# A nanobody against an HPt domain: reading an interface through its side chains

An HPt domain is built mostly of helices, so a binder meets a convex, ridged surface without a deep pocket. Here that surface mixes greasy side chains (leucine, isoleucine, phenylalanine) with acids, an arginine, and a stretch of glycine and alanine where the backbone is nearly bare. The chemical problem is to cover the greasy parts, answer the charges, and approach the bare stretch closely without colliding with it. The target is the HPt domain-containing protein from Planctomycetota; such domains typically relay phosphoryl groups through a histidine in bacterial signalling. The binder is a nanobody, which reaches its target mainly with three loops, CDR1, CDR2 and CDR3. Both the structures and the effects on binding described here are computed from models, and no experiment has yet tested them.

Target, HPt domain-containing protein: MTGTPTKSEPLCSLLGEDPELRDIVELFVEEMAERISSLLDGLNGSDWEGLRRRAHQLKGAAGSYGFPPITDSASRLEEAIRKSHPEGEIRRLVEELVDLCGRAQAAP

Starting nanobody: QVQLVESGGGVVQAGGSLRLSCAASGSTFNIKIMAWYRQAPGNVRRLVAAIITGNGFTNYEDSVRGRFTISRDNAENTVSLQMNSLKPEDTAIYYCNVRRRDSDSAPFESSWGQGTQVTVSS

Modelled complex:
């Protein structure tokens, strides 16, 4: 997976200004590198059910921690896997989700 | 308004275990995040563990990962913290916290318990 696109901008949580909410959001963001690796490993190993489970969990977590674009991307990935869409589409969606996760920040 | 009652604190020897419990009552509709924080004397209150009610996703502060387990009883609006392999540096007042909101576009409302003391002696 190549890095961020040339115009990538940080994706900031909707919750970033509350100090007590920020620490919860930052803990979530600090785990993103591990989640990115896990998604890529699942894709490379053709572990579609593992990918679907990770997408499902990330969909719920991202919504709770104020990242709607991650929620939306994770939802599309989960659906594509559930409906057995072509591997090329699943790869594209994983790459999109990884890019969004890589840009996540608690606050600007 | 959510009322939170913590229990399970106490004094334990290093290496021992405790289980904290927190029961939420009152306006408990749509609680989204339940968490435990702790505050040692002279320090700021710090996040220990959090759980998302919808899918059970958990997060842990590095110093407790592998030793503490946060869990939730959906039917009772209760969150627990199983604390194993306790160390003297875990000594603190532990606070239960919940976050709720009326809708996905509404701001979160935070509620805090009064705290329960955990003391780990060497």
């Amino acid at each position: 997976m190549t890095g961020t696109p040339t115009k990538s901008e940080p994706l900031c949580s909707l919750l970033g200004e509350d100090p007590e909410l920020r620490d919860i959001v930052e803990l979530f963001v600090e785990e993103m590198a591990e989640r990115i690796s896990s998604l890529l490993d699942g894709l490379n190993g053709s572990d579609w059910e593992g990918l679907r489970r990770r997408a499902h969990q990330l969909k719920g977590a991202a919504g709770s921690y104020g990242f709607p674009p991650i929620t939306d991307s994770a939802s599309r990935l989960e659906e594509a896997i559930r409906k057995s869409h072509p591997e090329g589409e699943i790869r594209r969606l994983v790459e999109e989700l990884v890019d969004l996760c890589g840009r996540a920040q608690a606050a600007p | 308004q959510v009322q939170l009652v913590e229990s399970g604190g106490g004094v334990v020897q290093a290496g021992g275990s405790l289980r904290l419990s927190c029961a939420a009552s009152g306006s408990t509709f749509n609680i989204k995040i339940m968490a435990w924080y702790r505050q040692a004397p002279g320090n700021v209150r710090r996040l220990v563990a959090a759980i998302i009610t919808g899918n059970g996703f958990t997060n842990y502060e590095d110093s407790v990962r592998g030793r503490f387990t946060i869990s939730r009883d959906n039917a009772e609006n209760t969150v627990s913290l199983q604390m194993n392999s306790l160390k003297p540096e875990d000594t603190a007042i532990y606070y239960c916290n919940v976050r709720r909101r009326d809708s996905d576009s509404a701001p979160f409302e935070s509620s805090w318990g009064q705290g329960t003391q955990v003391t780990v002696s060497s």

Residues are numbered sequentially along each chain, not by an antibody scheme. Each mutant is compared with the running best, which at first is the starting nanobody. The model does not place that nanobody on the target with confidence, so its contacts cannot be read.

1. Arg99→Asp. Residue 99 lies in CDR3 of the binder, and what Arg99 touches at this stage is unknown. The swap replaces a positive side chain with a shorter, negative one. It is predicted to be harmful, and the starting nanobody remains the running best. The mutant has no reliable placement either, so the contacts explain nothing here; a plausible inference is that a negative charge in this loop sits poorly against a surface rich in acids.

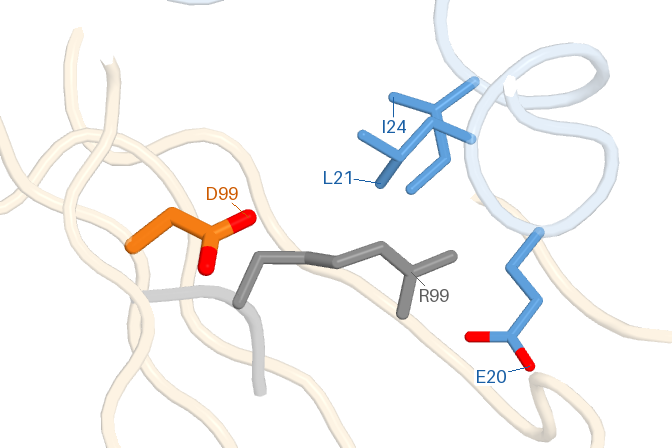
Close-up of Arg99→Asp on the binder, with target residues Glu20, Leu21 and Ile24; the old side chain is gray, the new one orange and the target's residues blue. Each close-up shows one of several predicted models, with close polar atoms joined by dashes; some don't hold up in repeat predictions, and the text doesn't count them.

2. Ile52→Pro + Phe57→Tyr. Both positions are in CDR2, and neither old residue has contacts that can be trusted. One swap trades a flexible greasy chain for a compact, rigid ring; the other adds a hydroxyl to an aromatic ring. Predicted affinity increases, and this mutant becomes the running best. Now the contacts are legible: Pro52 rests against the target's Ala61 and Tyr65, while Tyr57 covers Phe28, Arg35, Gln57, Leu58 and Ala61 and hydrogen-bonds to Arg35. Tyrosine probably suits this mixed patch because it is both aromatic and polar, though the two swaps came together and their shares cannot be separated.

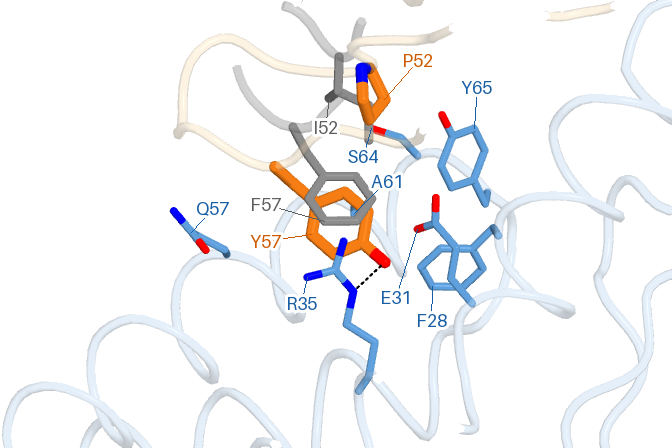
Close-up of Ile52→Pro and Phe57→Tyr, with target residues Phe28, Glu31, Arg35, Gln57, Ala61, Ser64 and Tyr65.

3. Asn55→Gly + Arg99→Gln. In the running best, the side chain of Asn55 (CDR2) hydrogen-bonds to the backbone of the target's His56. Arg99 forms a salt bridge with Asp23, hydrogen-bonds to the backbone of Glu20, and lies against Leu21 and Ile24. The double swap is predicted to destabilize the complex by a large margin, so the running best stands. No dependable pose remains to show new contacts. Glycine has no side chain to hydrogen-bond, and glutamine has no charge to pair with Asp23; either loss, or both, could be responsible.

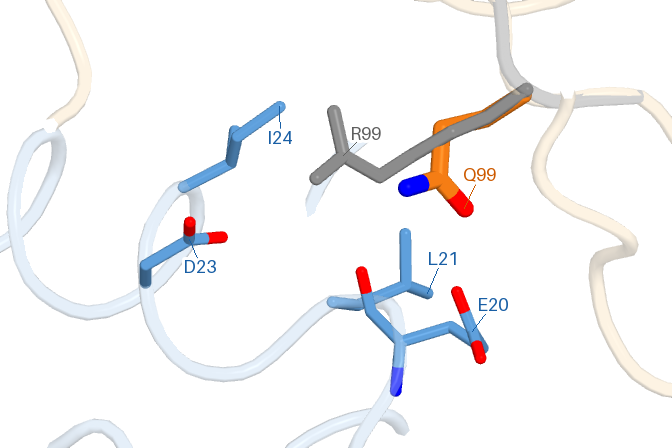
Close-up of Arg99→Gln laid onto the pose of the earlier design, with target residues Glu20, Leu21, Asp23 and Ile24.

4. Tyr57→Val + Ser110→Gly. Tyr57 spans Phe28 to Ala61 and hydrogen-bonds to Arg35, as described above; Ser110, in CDR3, hydrogen-bonds to Glu20. Computed binding goes down sharply, and the running best is unchanged. The mutant's placement is too uncertain to read. Valine is neither aromatic nor able to hydrogen-bond through its side chain, and glycine cannot replace the serine hydroxyl, so both sites probably lose something.

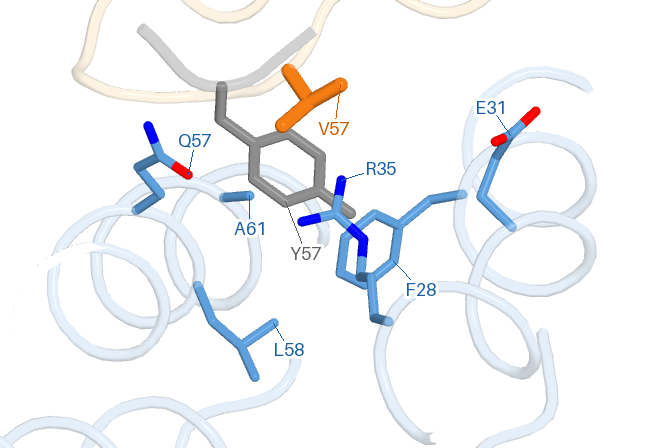
Close-up of Tyr57→Val, with target residues Phe28, Glu31, Arg35, Gln57, Leu58 and Ala61.

5. Asn55→Met + Phe108→Arg. Asn55 holds the backbone of His56 through its side chain, and Phe108, in CDR3, lies against the target's Leu15 and Leu21. The pair is predicted to be severely damaging and is not carried forward. With no trustworthy pose, the inference rests on character alone: methionine cannot make asparagine's hydrogen bond, and a charged arginine is a poor substitute for a ring between two leucines.

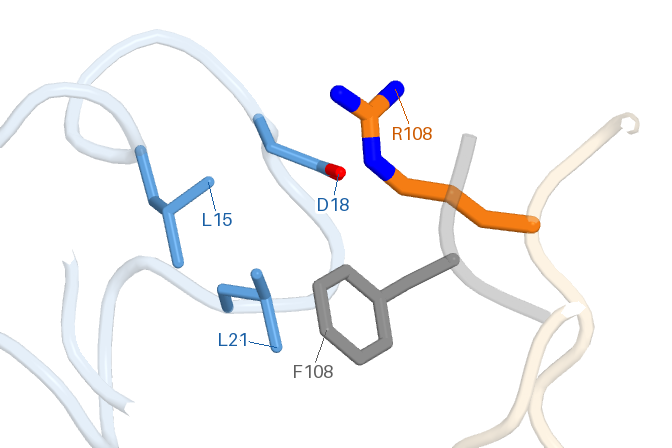
Close-up of Phe108→Arg laid onto the pose of the earlier design, with target residues Leu15, Asp18 and Leu21.

6. Ala50→Ile + Gly56→His. Both residues belong to CDR2. Ala50 sits against Ile24 of the target, and Gly56 makes only slight contact with Gln57. Both swaps add bulk. Predicted affinity decreases greatly, leaving the running best in place. The model no longer settles on one arrangement, which would fit crowding at one or both positions, but it cannot say which.

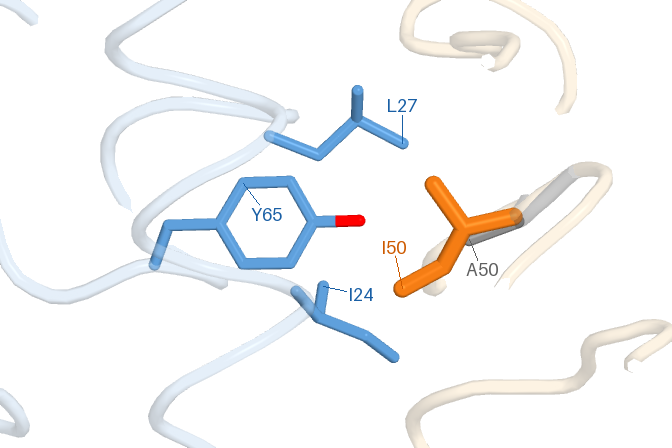
Close-up of Ala50→Ile laid onto the pose of the earlier design, with target residues Ile24, Leu27 and Tyr65.

7. Tyr57→Lys + Ser110→Asp. The old residues are again the tyrosine beside Phe28 and Arg35 and the serine bonded to Glu20. This time each swap introduces a charge. The mutant is predicted to be much weaker, and the running best holds. Its pose is not resolved, but both new charges face a like charge in the earlier arrangement, lysine near Arg35 and aspartate near Glu20, so repulsion is a reasonable inference.

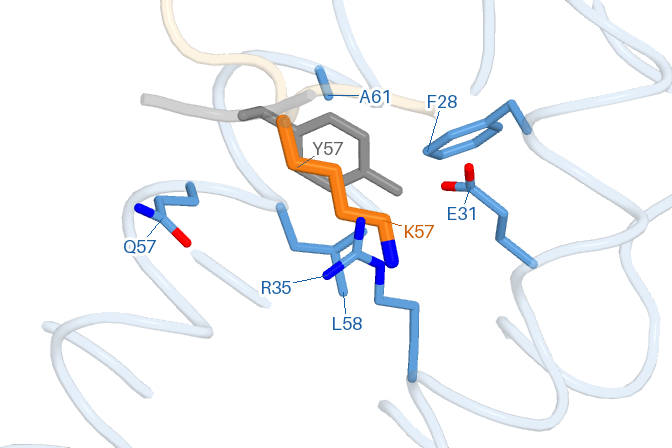
Close-up of Tyr57→Lys laid onto the pose of the earlier design, with target residues Phe28, Glu31, Arg35, Gln57, Leu58 and Ala61.

8. Tyr57→Asp + Phe108→Val. Aspartate takes the place of the ring over Phe28, Arg35, Gln57, Leu58 and Ala61, and valine that of the ring against Leu15 and Leu21. An acid near Arg35 might look attractive on charge alone. The double swap is nevertheless predicted to be strongly harmful, and it is dropped. No confident contacts replace the old ones. Both swaps remove an aromatic ring from a greasy neighbourhood, which may outweigh any gain in charge.

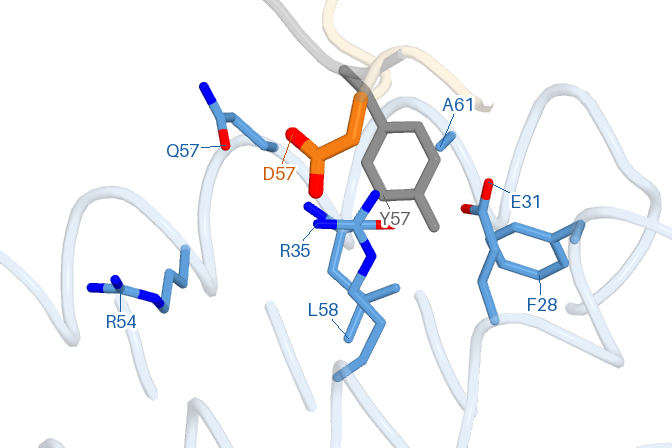
Close-up of Tyr57→Asp laid onto the pose of the earlier design, with target residues Phe28, Glu31, Arg35, Arg54, Gln57, Leu58 and Ala61.

9. Pro52→Leu. This single swap tests the proline that rests on Ala61 and Tyr65. Leucine is also greasy, but larger and more flexible. The change is predicted to be damaging, so Pro52 stays. The model finds no firm placement for the mutant. Since nothing else changed, the loss belongs to this position, and proline's compact, rigid shape is the likely reason it is preferred.

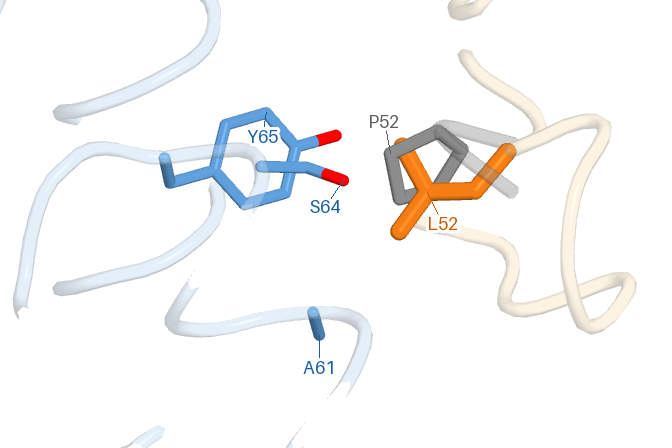
Close-up of Pro52→Leu, with target residues Ala61, Ser64 and Tyr65.

10. Asn55→Asp + Arg99→Trp. Asn55 bonds through its side chain to the backbone of His56; Arg99 has its salt bridge with Asp23, its bond to the backbone of Glu20, and its contacts with Leu21 and Ile24. The swaps give up the salt bridge and put a negative charge in CDR2. Computed binding goes up, and this mutant becomes the running best. Asp55 now lies against Gln57 and hydrogen-bonds to it through its own backbone, while Trp99 covers Glu20, Leu21 and Ile24. Elsewhere, the binder's Tyr37 loses its contacts with Asp23. The broad ring of tryptophan probably makes more of the greasy pair than arginine did, but the credit cannot be divided between the swaps.

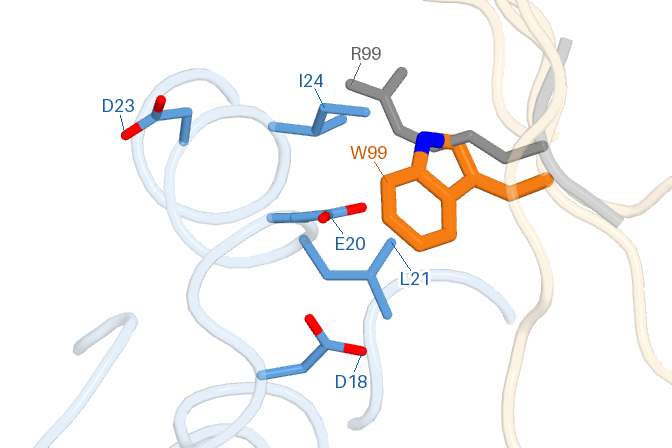
Close-up of Arg99→Trp, with target residues Asp18, Glu20, Leu21, Asp23 and Ile24.

11. Pro52→Phe + Trp99→Leu. In the new running best, Pro52 touches Ala61 and Tyr65 and hydrogen-bonds through its backbone to Ser64; Trp99 lies over Glu20, Leu21 and Ile24. The swaps enlarge one side chain and shrink the other. They are predicted to destabilize the complex badly, and neither is kept. The resulting pose is unreliable. Phenylalanine may be too bulky beside Ala61, and leucine covers less surface than tryptophan; the two effects are not separated.

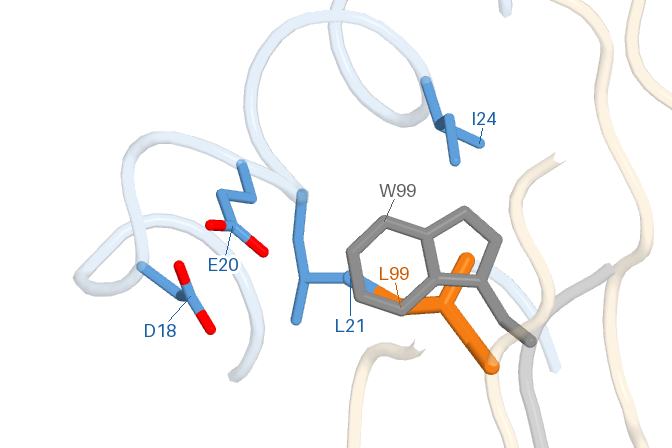
Close-up of Trp99→Leu, with target residues Asp18, Glu20, Leu21 and Ile24.

12. Ser110→His. Ser110 now only grazes Glu20. Histidine is larger and could in principle interact with an acid. Even so, the swap on its own is predicted to be very harmful, and serine remains. No confident pose survives to explain this. The extra size may crowd the loop, but so slight an earlier contact does not account for so large a loss.

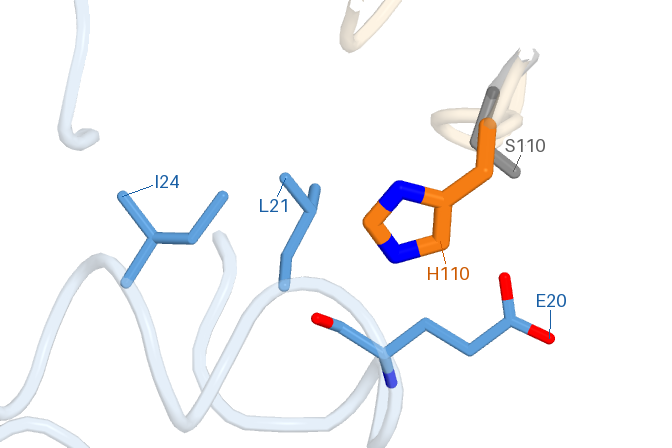
Close-up of Ser110→His laid onto the pose of the earlier design, with target residues Glu20, Leu21 and Ile24.

13. Thr53→Val + Gly56→Arg. Thr53, in CDR2, sits against the target's Gly60, and Gly56 lightly touches Gln57. Valine keeps threonine's approximate size but loses its hydroxyl; arginine adds a long, charged chain where there was none. Predicted affinity falls steeply, and the running best is retained. New contacts cannot be assigned. The bulk at position 56 is one plausible cause, though the valine may contribute.

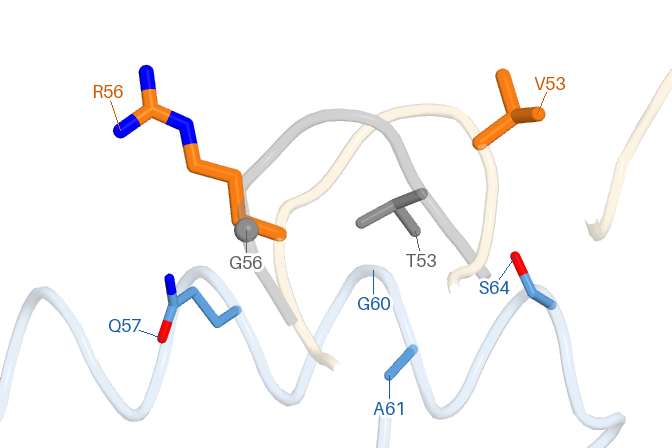
Close-up of Thr53→Val and Gly56→Arg laid onto the pose of the earlier design, with target residues Gln57, Gly60, Ala61 and Ser64.

14. Ile33→Ala. Ile33, in CDR1, lies against Ile24 and Tyr65 of the target. Alanine is equally nonpolar but much smaller. The swap is predicted to be seriously damaging, and isoleucine stays. The model loses its confident placement. As a single change this is informative: the greasy volume of isoleucine probably matters here, not merely the absence of polarity.

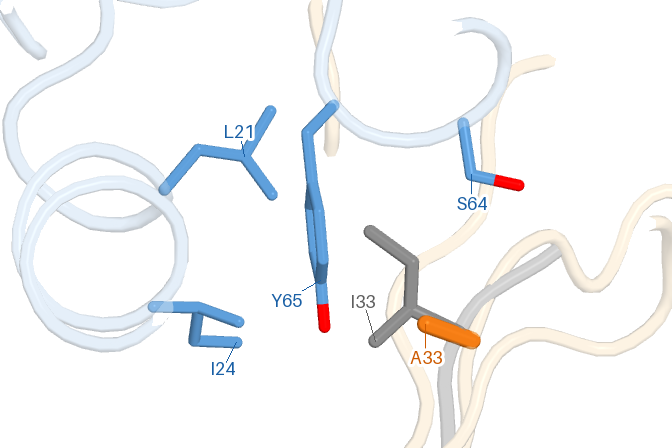
Close-up of Ile33→Ala laid onto the pose of the earlier design, with target residues Leu21, Ile24, Ser64 and Tyr65.

15. Asn97→Phe. Asn97, in CDR3, makes only marginal contact with Ile24. The swap replaces a small polar side chain with a large aromatic one. It is predicted to be highly advantageous, and the mutant becomes the running best. Phe97 lies against Leu21 and Ile24, a natural match of greasy surfaces. Its neighbours shift: Lys32 gains contact with Ser64 and Tyr37 recovers its hydrogen bond to Asp23, while Ile33 leaves Ile24, Trp99 leaves Glu20 and Phe108 leaves Leu15.

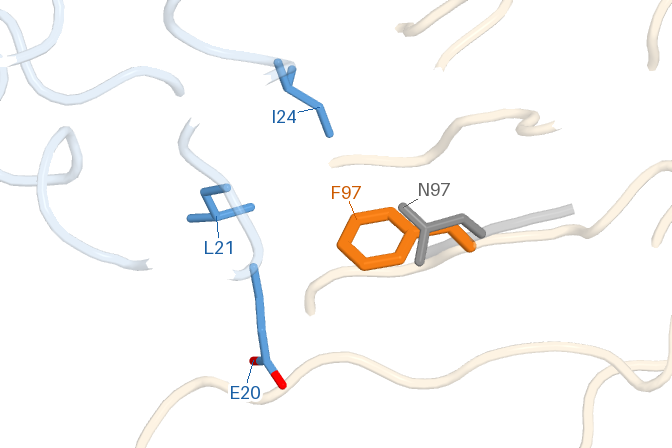
Close-up of Asn97→Phe, with target residues Glu20, Leu21 and Ile24.

16. Pro52→Phe + Thr53→Trp. Pro52 touches Ala61 and Tyr65 and bonds through its backbone to Ser64; Thr53 sits on Gly60. Two large aromatic rings would take their places. The pair is predicted to be sharply destabilizing and is discarded. No settled pose shows where the rings go. Next to glycine and alanine, there is probably little room for them.

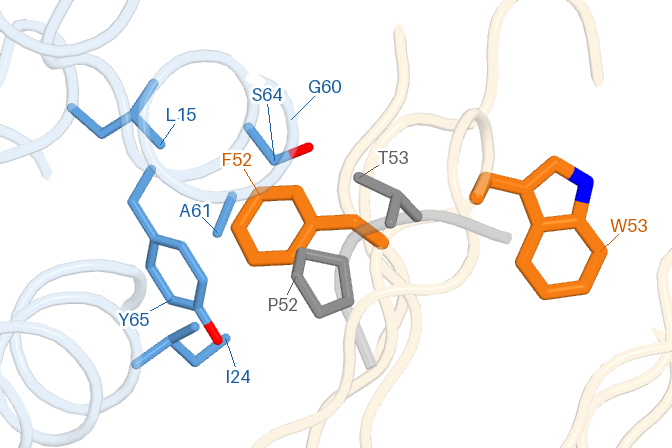
Close-up of Pro52→Phe and Thr53→Trp, with target residues Leu15, Ile24, Gly60, Ala61, Ser64 and Tyr65.

17. Ile33→Val + Ala50→Ser. Ile33 now lies against Ser64 and Tyr65, and Ala50 just reaches Ile24 and Tyr65. Both swaps are modest: one trims a greasy chain, the other adds a hydroxyl. Computed binding nonetheless drops heavily, and the running best is kept. The mutant's contacts are unresolved. Lost greasy volume and added polarity are both possible causes, yet neither readily explains a fall of this size.

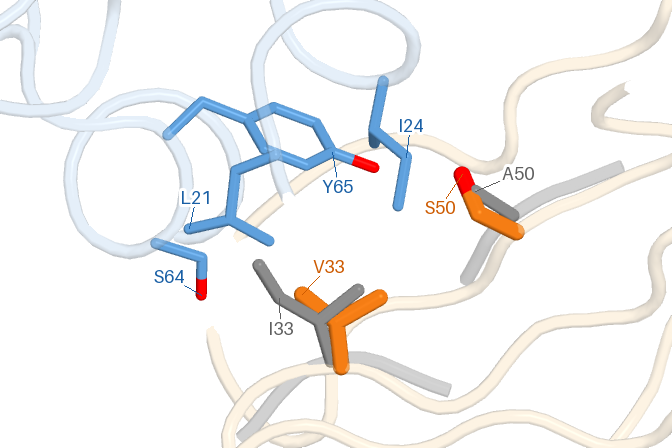
Close-up of Ile33→Val and Ala50→Ser laid onto the pose of the earlier design, with target residues Leu21, Ile24, Ser64 and Tyr65.

The overall best is therefore the Asn97→Phe mutant, which also carries Pro52, Asp55, Tyr57 and Trp99. It is predicted to bind far better than the starting nanobody, and its modelled interface is confident.

Final nanobody: QVQLVESGGGVVQAGGSLRLSCAASGSTFNIKIMAWYRQAPGNVRRLVAAIPTGDGYTNYEDSVRGRFTISRDNAENTVSLQMNSLKPEDTAIYYCFVWRRDSDSAPFESSWGQGTQVTVSS

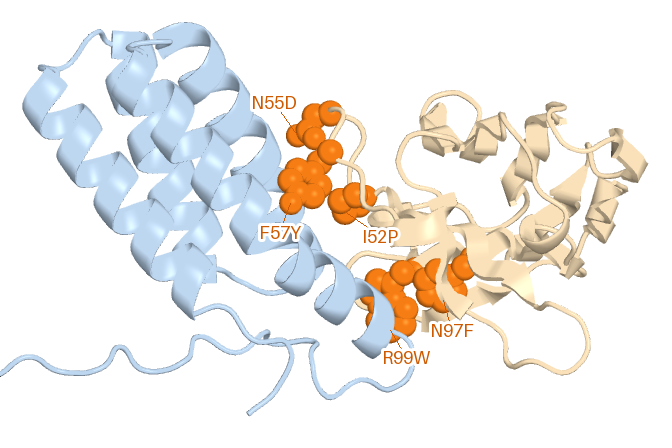
The whole final complex, with the target in pale blue, the binder in pale orange, and the side chains that differ from the start as orange spheres.

## What this target wants from a binder

The predictions favor a greasy, aromatic CDR3 over Leu21 and Ile24. Phe97 gives the clearest support, because it was changed alone. Trp99 points the same way, but it arrived with Asp55, and the tested replacements Gln and Leu also came with partners.

In CDR2, position 57 favors tyrosine, whose ring covers Phe28 and Leu58 while it hydrogen-bonds to Arg35. Valine, lysine and aspartate all fare much worse there, each alongside a second swap. Position 52 favors compact proline against Ala61 and Tyr65; leucine alone is worse, and phenylalanine fails in two pairs. Small residues also seem preferable at 50, 53 and 56, although every test there was paired. At 55, aspartate is compatible with the best design, whereas glycine and methionine appear in losing pairs.

Position 33 needs the full greasy bulk of isoleucine: alanine alone is strongly unfavorable. Ser110, which hydrogen-bonds to Glu20 in the final model, is best left small and polar, since histidine alone is costly.

The framework helps too. Tyr37 hydrogen-bonds to Asp23, Leu47 lies against Ile24 and Leu27, Asn59 hydrogen-bonds to Glu31 and Tyr65, and Arg65 forms a salt bridge with Glu31. None of these was varied, so their importance is inferred from contacts alone.

What the predictions advise against is bulk near Gly60 and Ala61, loss of the ring at 57, and trimming at 33. They also suggest caution with acids near Glu20, and with treating any charge pair as indispensable: the salt bridge from Arg99 to Asp23 was given up in a mutant that is predicted to bind better.